# Mutating a minibinder against NAD(P)H-hydrate dehydratase

Target, NAD(P)H-hydrate dehydratase from Oceanospirillaceae: MESVAELKPLIFKADVVVIGPGLGKNAWAEQMLREVLTQHKKVVLDADALNLMVEKNLLNPGDAEDWIFTPHPGEASRILDKTIPDLLEDRFQTVLELQSKCGGTVILKGAGSLSTGGSTISLCDKGNPGMAVGGMGDVLSGICGAFMCQGLSAEVAAKMAVYVHAAAADEITAVQGEIGLIPSDLCKVLPRVINKRNE

Starting binder: GKRIAFDDLSKEDQDLLFDLMEDNSDDMREELKKRKGYGSSGEALKTIFEVMKLVWEKIYDQIDDDNKDLKKFVQQLIDGTEELIKQF

Predicted starting complex, target first:
Amino acid sequence: MESVAELKPLIFKADVVVIGPGLGKNAWAEQMLREVLTQHKKVVLDADALNLMVEKNLLNPGDAEDWIFTPHPGEASRILDKTIPDLLEDRFQTVLELQSKCGGTVILKGAGSLSTGGSTISLCDKGNPGMAVGGMGDVLSGICGAFMCQGLSAEVAAKMAVYVHAAAADEITAVQGEIGLIPSDLCKVLPRVINKRNE
Amino acid sequence: GKRIAFDDLSKEDQDLLFDLMEDNSDDMREELKKRKGYGSSGEALKTIFEVMKLVWEKIYDQIDDDNKDLKKFVQQLIDGTEELIKQF
Repeated sequence: MESVAELKPLIFKADVVVIGPGLGKNAWAEQMLREVLTQHKKVVLDADALNLMVEKNLLNPGDAEDWIFTPHPGEASRILDKTIPDLLEDRFQTVLELQSKCGGTVILKGAGSLSTGGSTISLCDKGNPGMAVGGMGDVLSGICGAFMCQGLSAEVAAKMAVYVHAAAADEITAVQGEIGLIPSDLCKVLPRVINKRNE
Repeated sequence: GKRIAFDDLSKEDQDLLFDLMEDNSDDMREELKKRKGYGSSGEALKTIFEVMKLVWEKIYDQIDDDNKDLKKFVQQLIDGTEELIKQF
């Protein structure tokens, strides 16, 4: 019904694209992802974009200088081919391994999200365990894209976005059942933003 | 004027901005509590950006008036956040 429109990537002013939420993994989704990866310098990659990049062997750190990757632990498990318990034993080591594999800037979502562009690790110790579950990461991806649209580098945008997202986490989680903030609703908003910002 | 990039700020001002963000995280939580009735993800994102703008304004007021570069950078965040809100 609304799934085709929700597969479209988000293109913000200044050529920023957020892709992954609502994308799916069919041939159309793969074609869209490949187009984004080759045509845009500033990209936020989440959800099925990350899963597709692993499945189709599309991770190339050299391409990712201004990209943000936002895996939750399940997505990180697939990127690194490690179990979630192993990843969580040392999340600082994990976020560095993720950055090495992906390039660019990586946010490892969790109760205390970590971000790194490769040199230093930023920890936001605010938030709740619900932040590590899929679906809630779509809000983080949108915030990342918004900050990059304002001209911030991927690393700075990611660090700020984690703080904003963590500050909102308890309230977003507390009202989830009351307001219907779900991934499909977020995807509807994101495609409309692309249509207004498209060249 | 000319826009100030984050990297143009001194390291001390970069650190101060993040300290102020952390110091105001409770205010962000309280402002979100005042807002109910999210009907869609678009309303939720718009609400988050509206609260972000309020928090940037509070941070702006907490910066020493003599620190013109950081105040100008935060004003840019306020203006940019307002433009984002208009898209929803």

The target site is largely helical, with nonpolar residues such as Ala146, Phe147, Val156, Met160 and Val164, bordered by loops and a short strand from Thr173 to Val175. All structures and binding effects here come from computer prediction, not from experiments. Each step mutates the template, meaning the best binder so far, and is compared with it.

## Step 1: Met21Val

Problem: Met21, in the binder's first helix, rests against target Met160. What does valine do here?

Solution: The variant ranks lower. Val21 has no lasting target contact, probably because it is too short to reach.

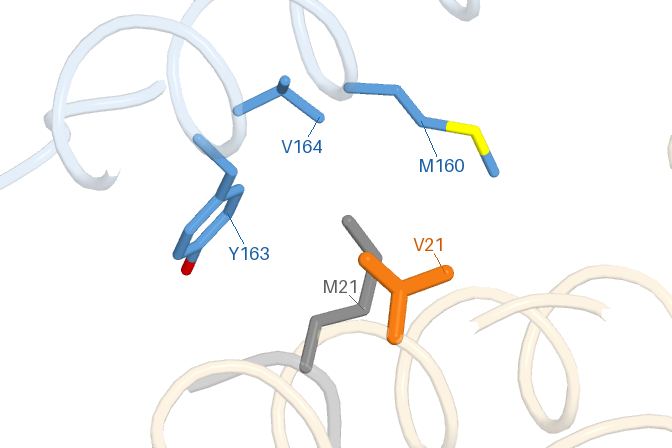
Met21Val near target Met160, Tyr163 and Val164, with the old side chain gray, the new one orange and target residues blue. Each close-up shows one of several predicted models, with close polar atoms joined by dashes; the text counts only contacts that most of the models share.

## Step 2: Phe18Tyr

Problem: Phe18, in the same helix, touches target Lys159, Met160 and Tyr163. How does an added hydroxyl fare?

Solution: It is predicted to be deleterious. Tyr18 keeps Lys159 and Met160, but both it and binder Glu22 lose Tyr163. The polar group may fit this patch poorly.

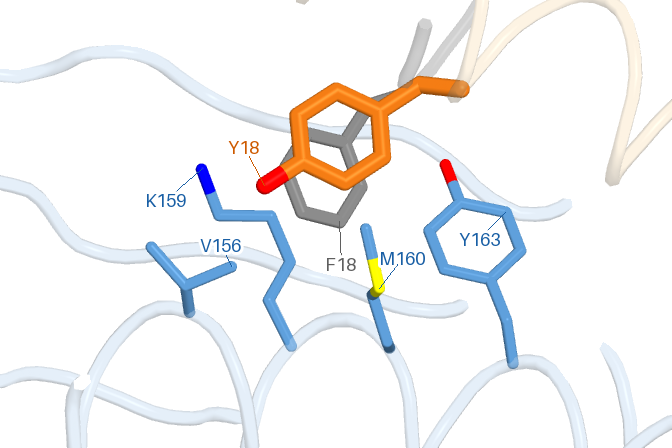
Phe18Tyr with target Val156, Lys159, Met160 and Tyr163.

## Step 3: Asp7Glu

Problem: Asp7, in the binder's opening loop, has no stable target contact. Does a longer acid matter?

Solution: The variant ranks higher and becomes the template. Glu7 hydrogen-bonds to target Ser153, which its extra methylene likely brings within reach.

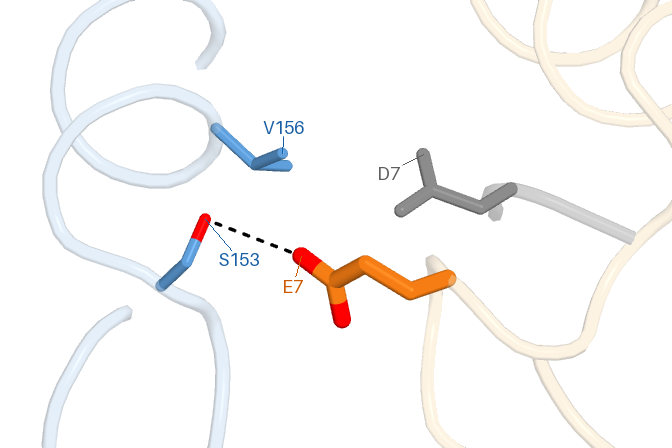
Asp7Glu with target Ser153 and Val156.

## Step 4: Phe18Gln and Arg29Val

Problem: In the template's first helix, Phe18 contacts target Lys159 and Met160, and Arg29 meets Ala167. What follows from glutamine and valine, respectively?

Solution: This is a far poorer predicted binder. The binder shifts, placing Gln18 by target Val156 and Val29 by Lys126. Binder Phe6 and Leu17 leave Met160, and Glu7 loses its hydrogen bond. Losing the ring may contribute, but the mutations' effects cannot be separated.

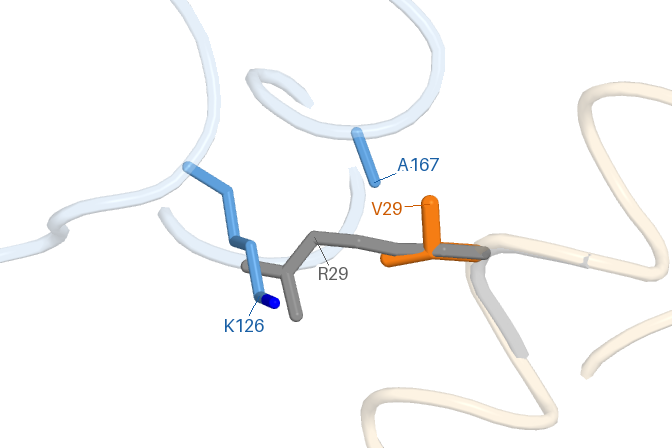
Arg29Val with target Lys126 and Ala167, the old binder overlaid on the new pose.

## Step 5: Phe6Leu

Problem: Phe6, in the opening loop, lies against target Val156 and Met160. What happens with leucine?

Solution: The mutation is predicted to destabilize the complex greatly. Leu6 retains only Val156, and binder Leu17 also loses Met160, though Trp56 gains it. Leucine seems too small to replace the ring.

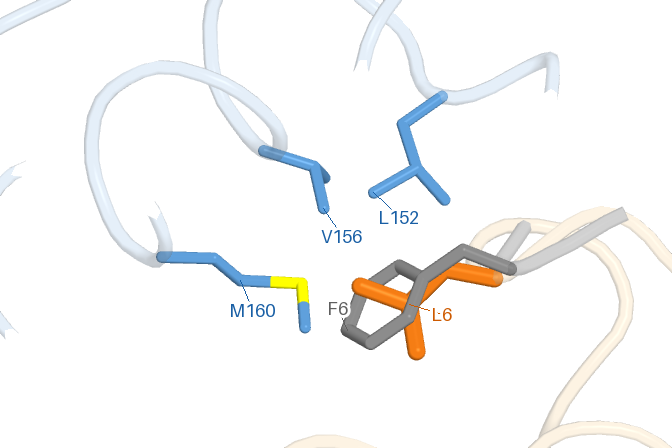
Phe6Leu with target Leu152, Val156 and Met160.

## Step 6: Phe6Val

Problem: How does valine compare with Phe6 beside target Val156 and Met160?

Solution: It ranks far lower. Val6 touches target Leu152, Ser153 and Val156 but misses Met160, and Glu7's hydrogen bond disappears. The new neighbors apparently cannot make up for these losses.

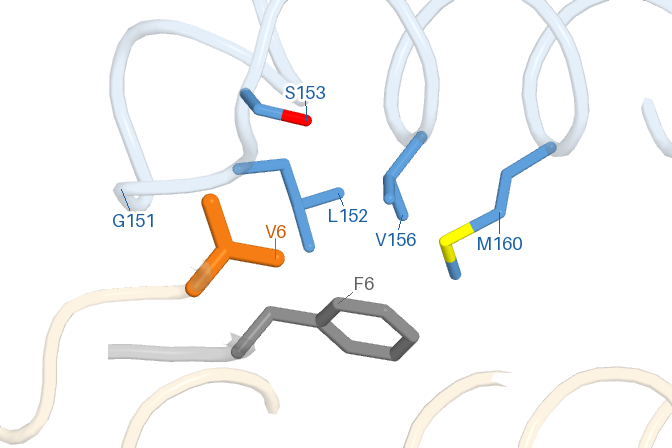
Phe6Val with target Leu152, Ser153, Val156 and Met160.

## Step 7: Lys33Arg

Problem: Lys33, in the first helix, lies along target Glu171. What does arginine change?

Solution: The swap is predicted to be neutral, so the template stays. Arg33 keeps the same partner and charge, which probably makes the two interchangeable.

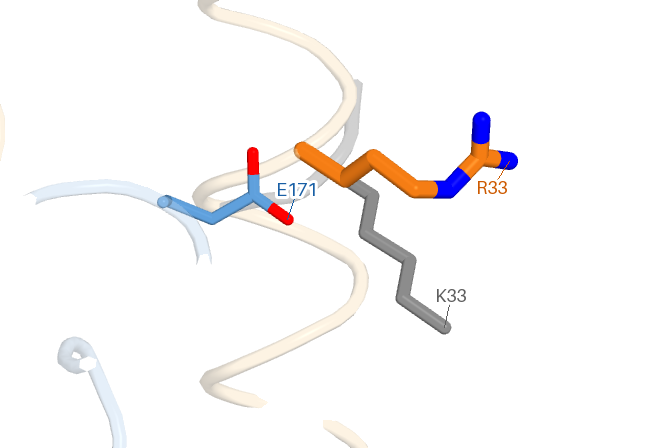
Lys33Arg with target Glu171.

## Step 8: Phe49Ala and Thr81Leu

Problem: Phe49, in the second helix, covers target Ala146, while Thr81, in the third, grazes Gln150. What results from shrinking the first and enlarging the second?

Solution: The pair ranks far lower. No reliable binding arrangement is predicted, so new contacts cannot be read. A cavity left by the ring is plausible, but either mutation could be responsible.

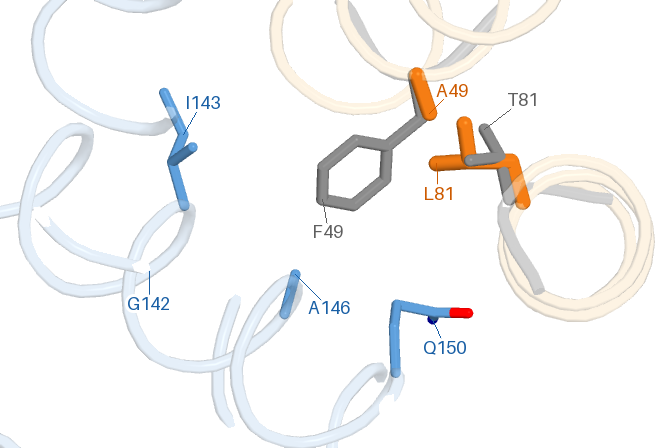
Phe49Ala and Thr81Leu with target Gly142, Ile143, Ala146 and Gln150.

## Step 9: Ser40Pro and Phe88Arg

Problem: Ser40, in the binder's strand, brushes target Ile182 and Asp185, and terminal Phe88 has no persistent contact. How do proline and arginine fare?

Solution: The variant ranks about level and is not kept. Neither new residue holds a target contact. The binder shifts, giving Arg29 a salt bridge to target Asp170 but putting Glu22 near the like-charged Asp125; these effects may cancel.

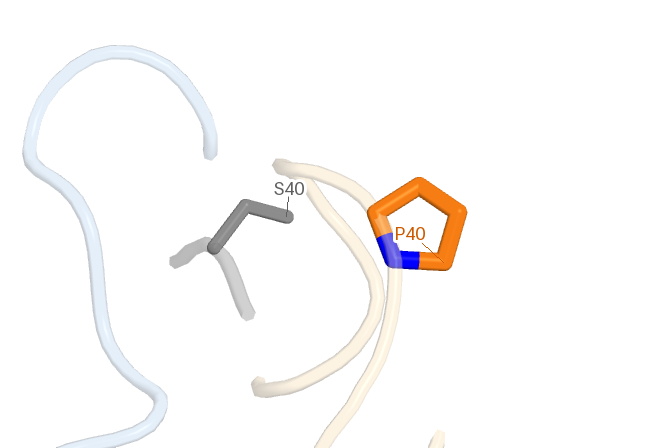
Ser40Pro, with the old binder overlaid on the new pose and no target residue near enough to draw.

## Step 10: Phe73Met

Problem: Phe73, in the third helix, leans on target Leu152. What does flexible methionine do?

Solution: It gives a better predicted binder, the new template. Met73 only skims Leu152, while binder Phe18 regains target Tyr163. Less bulk may let the helices settle, though the contacts offer no clear explanation.

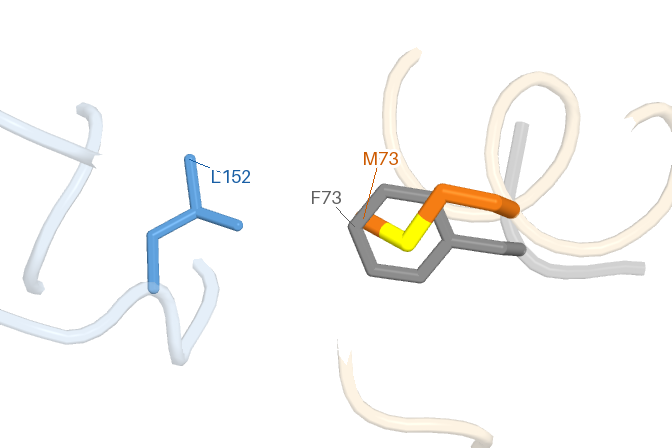
Phe73Met with target Leu152.

## Step 11: Ser40Gln

Problem: In this template, Ser40 has no regular partner on the target. What is the effect of glutamine?

Solution: The mutation is predicted to be deleterious. Gln40 finds no partner either. Binder Glu22 gains a salt bridge to target Lys126, but Leu45 and Ile48 lose target Gly142 and Ile143, suggesting an indirect loosening of the second helix.

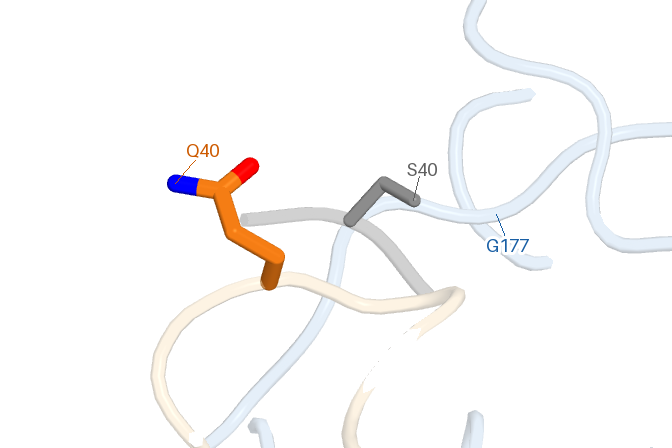
Ser40Gln with target Gly177.

## Step 12: Met52Phe

Problem: Met52, in the second helix, nestles against target Phe147 and Val164. How does a ring behave here?

Solution: The variant ranks far lower. Phe52 keeps both partners, but binder Leu17, Leu45 and Trp56 lose target Met160, Gly142 and Phe147, respectively. The rigid ring probably crowds its surroundings.

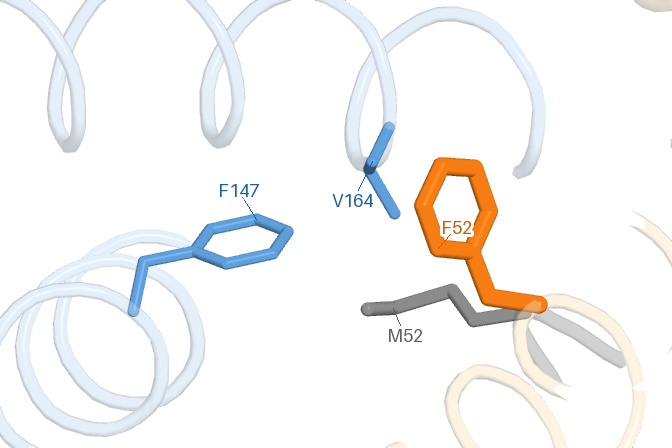
Met52Phe with target Phe147 and Val164.

## Step 13: Ala44Lys and Met52Ala

Problem: In the second helix, Ala44 has no consistent contact, while Met52 meets target Phe147 and Val164. What comes of lysine at 44 and alanine at 52?

Solution: Together they are predicted to destabilize the complex. Lys44 hydrogen-bonds to target Thr173, but Ala52 loses both partners. The lost nonpolar contact may outweigh the new bond, though neither mutation is tested alone.

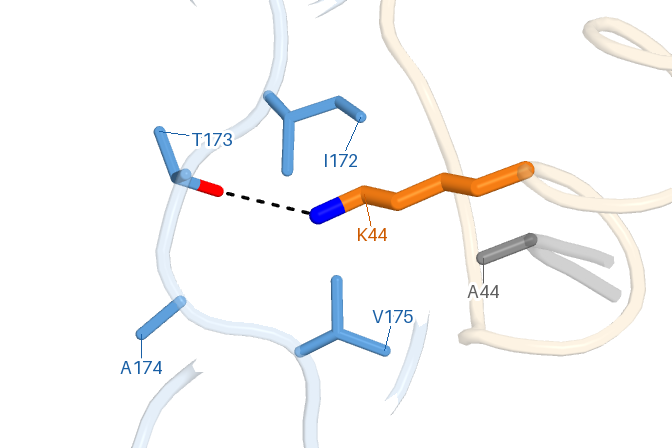
Ala44Lys with target Ile172, Thr173, Ala174 and Val175.

## Step 14: Lys33Arg

Problem: Lys33 still lies against target Glu171. How does arginine fare now that the template carries Met73?

Solution: The rank is essentially unchanged, and lysine stays. Arg33 now forms a salt bridge with Glu171, but such pairs may add little when water competes for the charges.

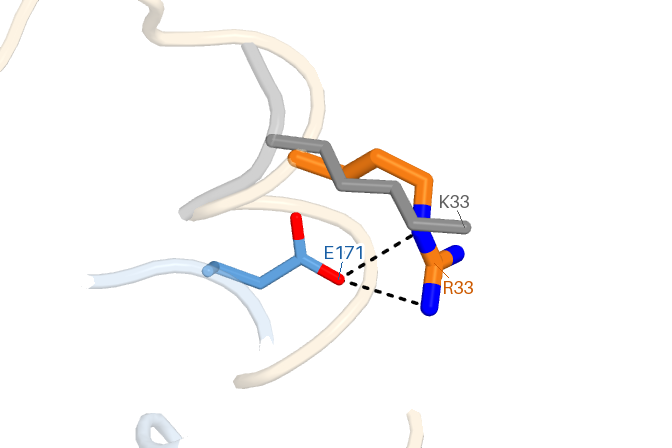
Lys33Arg with target Glu171.

## Step 15: Phe6Met

Problem: What happens when methionine takes the place of Phe6 against target Val156 and Met160?

Solution: The result is a much poorer predicted binder. Met6 touches target Leu152 and Val156 but, like leucine and valine, misses Met160. Binder Arg3 and Glu7 lose their hydrogen bonds, although Thr81 gains one to target Gln150. The ring likely anchors this loop.

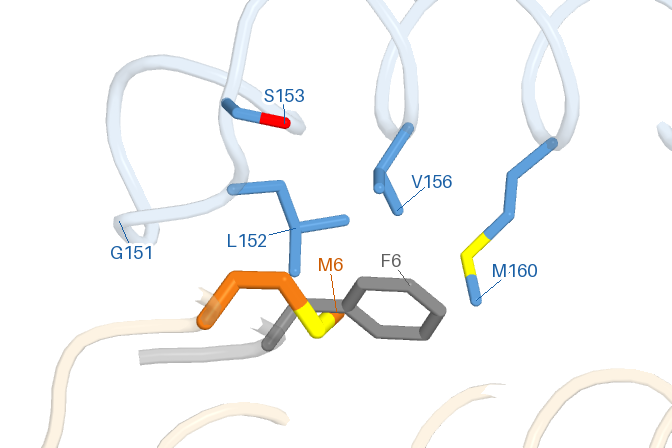
Phe6Met with target Leu152, Ser153, Val156 and Met160.

## Step 16: Gly39Met and Glu83Ala

Problem: Gly39, in the strand, has no lasting target contact, and Glu83, in the third helix, forms a salt bridge with target Lys196. What do methionine and alanine bring?

Solution: The pair is predicted to be beneficial and enters the template. Met39 contacts target Ile172, and its backbone hydrogen-bonds to those of Thr173 and Val175. Ala83 gives up the salt bridge. Replacing flexible glycine may favor strand pairing, but neither mutation can be credited alone.

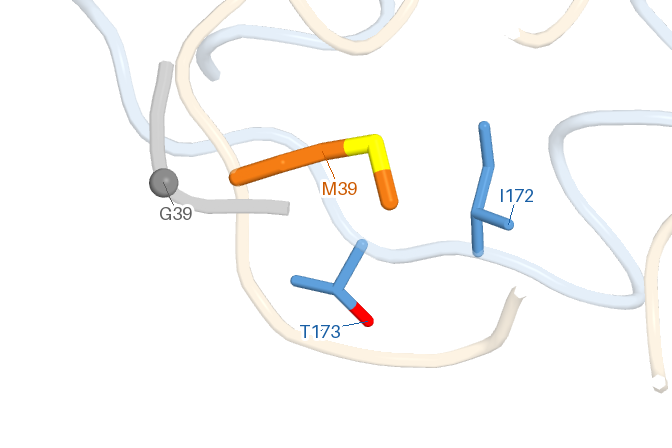
Gly39Met with target Ile172 and Thr173, the old binder overlaid on the new pose.

## Step 17: Ser25Ile

Problem: Ser25, in the first helix, makes no sustained target contact. Does a larger, nonpolar residue matter?

Solution: The change is predicted to be neutral and is not adopted. Ile25 reaches target Lys126 and Ala167, perhaps burying too little surface to count.

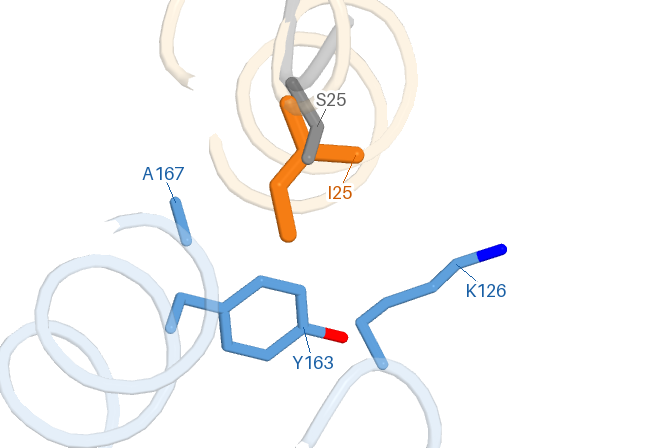
Ser25Ile with target Lys126, Tyr163 and Ala167.

## Step 18: Gly42Ala

Problem: Gly42, in the second helix, lightly touches target Glu178. What does a methyl group do?

Solution: The two designs rank about equally, and glycine stays. Ala42 holds no target contact, so the methyl probably has little to act on.

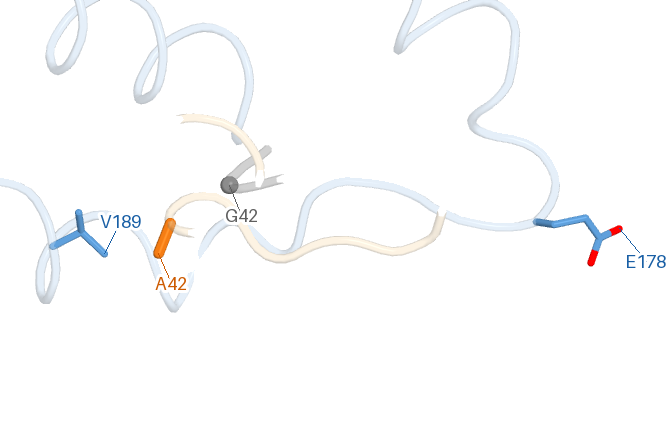
Gly42Ala with target Glu178 and Val189.

## The final design

The best design comes from step 16 and carries Asp7Glu, Gly39Met, Phe73Met and Glu83Ala. It ranks far higher than the starting binder, and its interface is predicted with confidence.

Final binder: GKRIAFEDLSKEDQDLLFDLMEDNSDDMREELKKRKGYMSSGEALKTIFEVMKLVWEKIYDQIDDDNKDLKKMVQQLIDGTEALIKQF

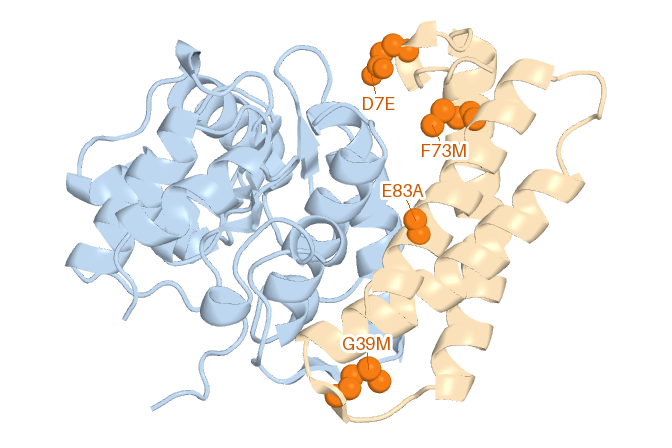
The final complex, with the target pale blue, the binder pale orange and side chains that differ from the start as orange spheres.

## What this target wants

The predictions favor a close nonpolar fit around target Met160, supplied by binder Phe6, Leu17, Phe18 and Met21. Position 6 prefers phenylalanine to every aliphatic residue tried, position 18 prefers it to tyrosine, and position 21 prefers long methionine to valine. Near target Val164, position 52 favors flexible methionine over a ring. Binder Leu45, Ile48, Phe49 and Trp56 extend the nonpolar surface along the target helix from Val139 to Phe147, though none is mutated alone.

At the edges, the predictions favor glutamate at 7 to reach target Ser153, and methionine at 73. They also favor Met39, whose backbone pairs with the target strand, tested only alongside Ala83.

The predictions argue against shrinking the residues around target Met160, crowding position 52, placing glutamine at 40 or combining Phe49Ala with Thr81Leu. Extra contacts at binder positions 25 and 33 bring no clear predicted gain.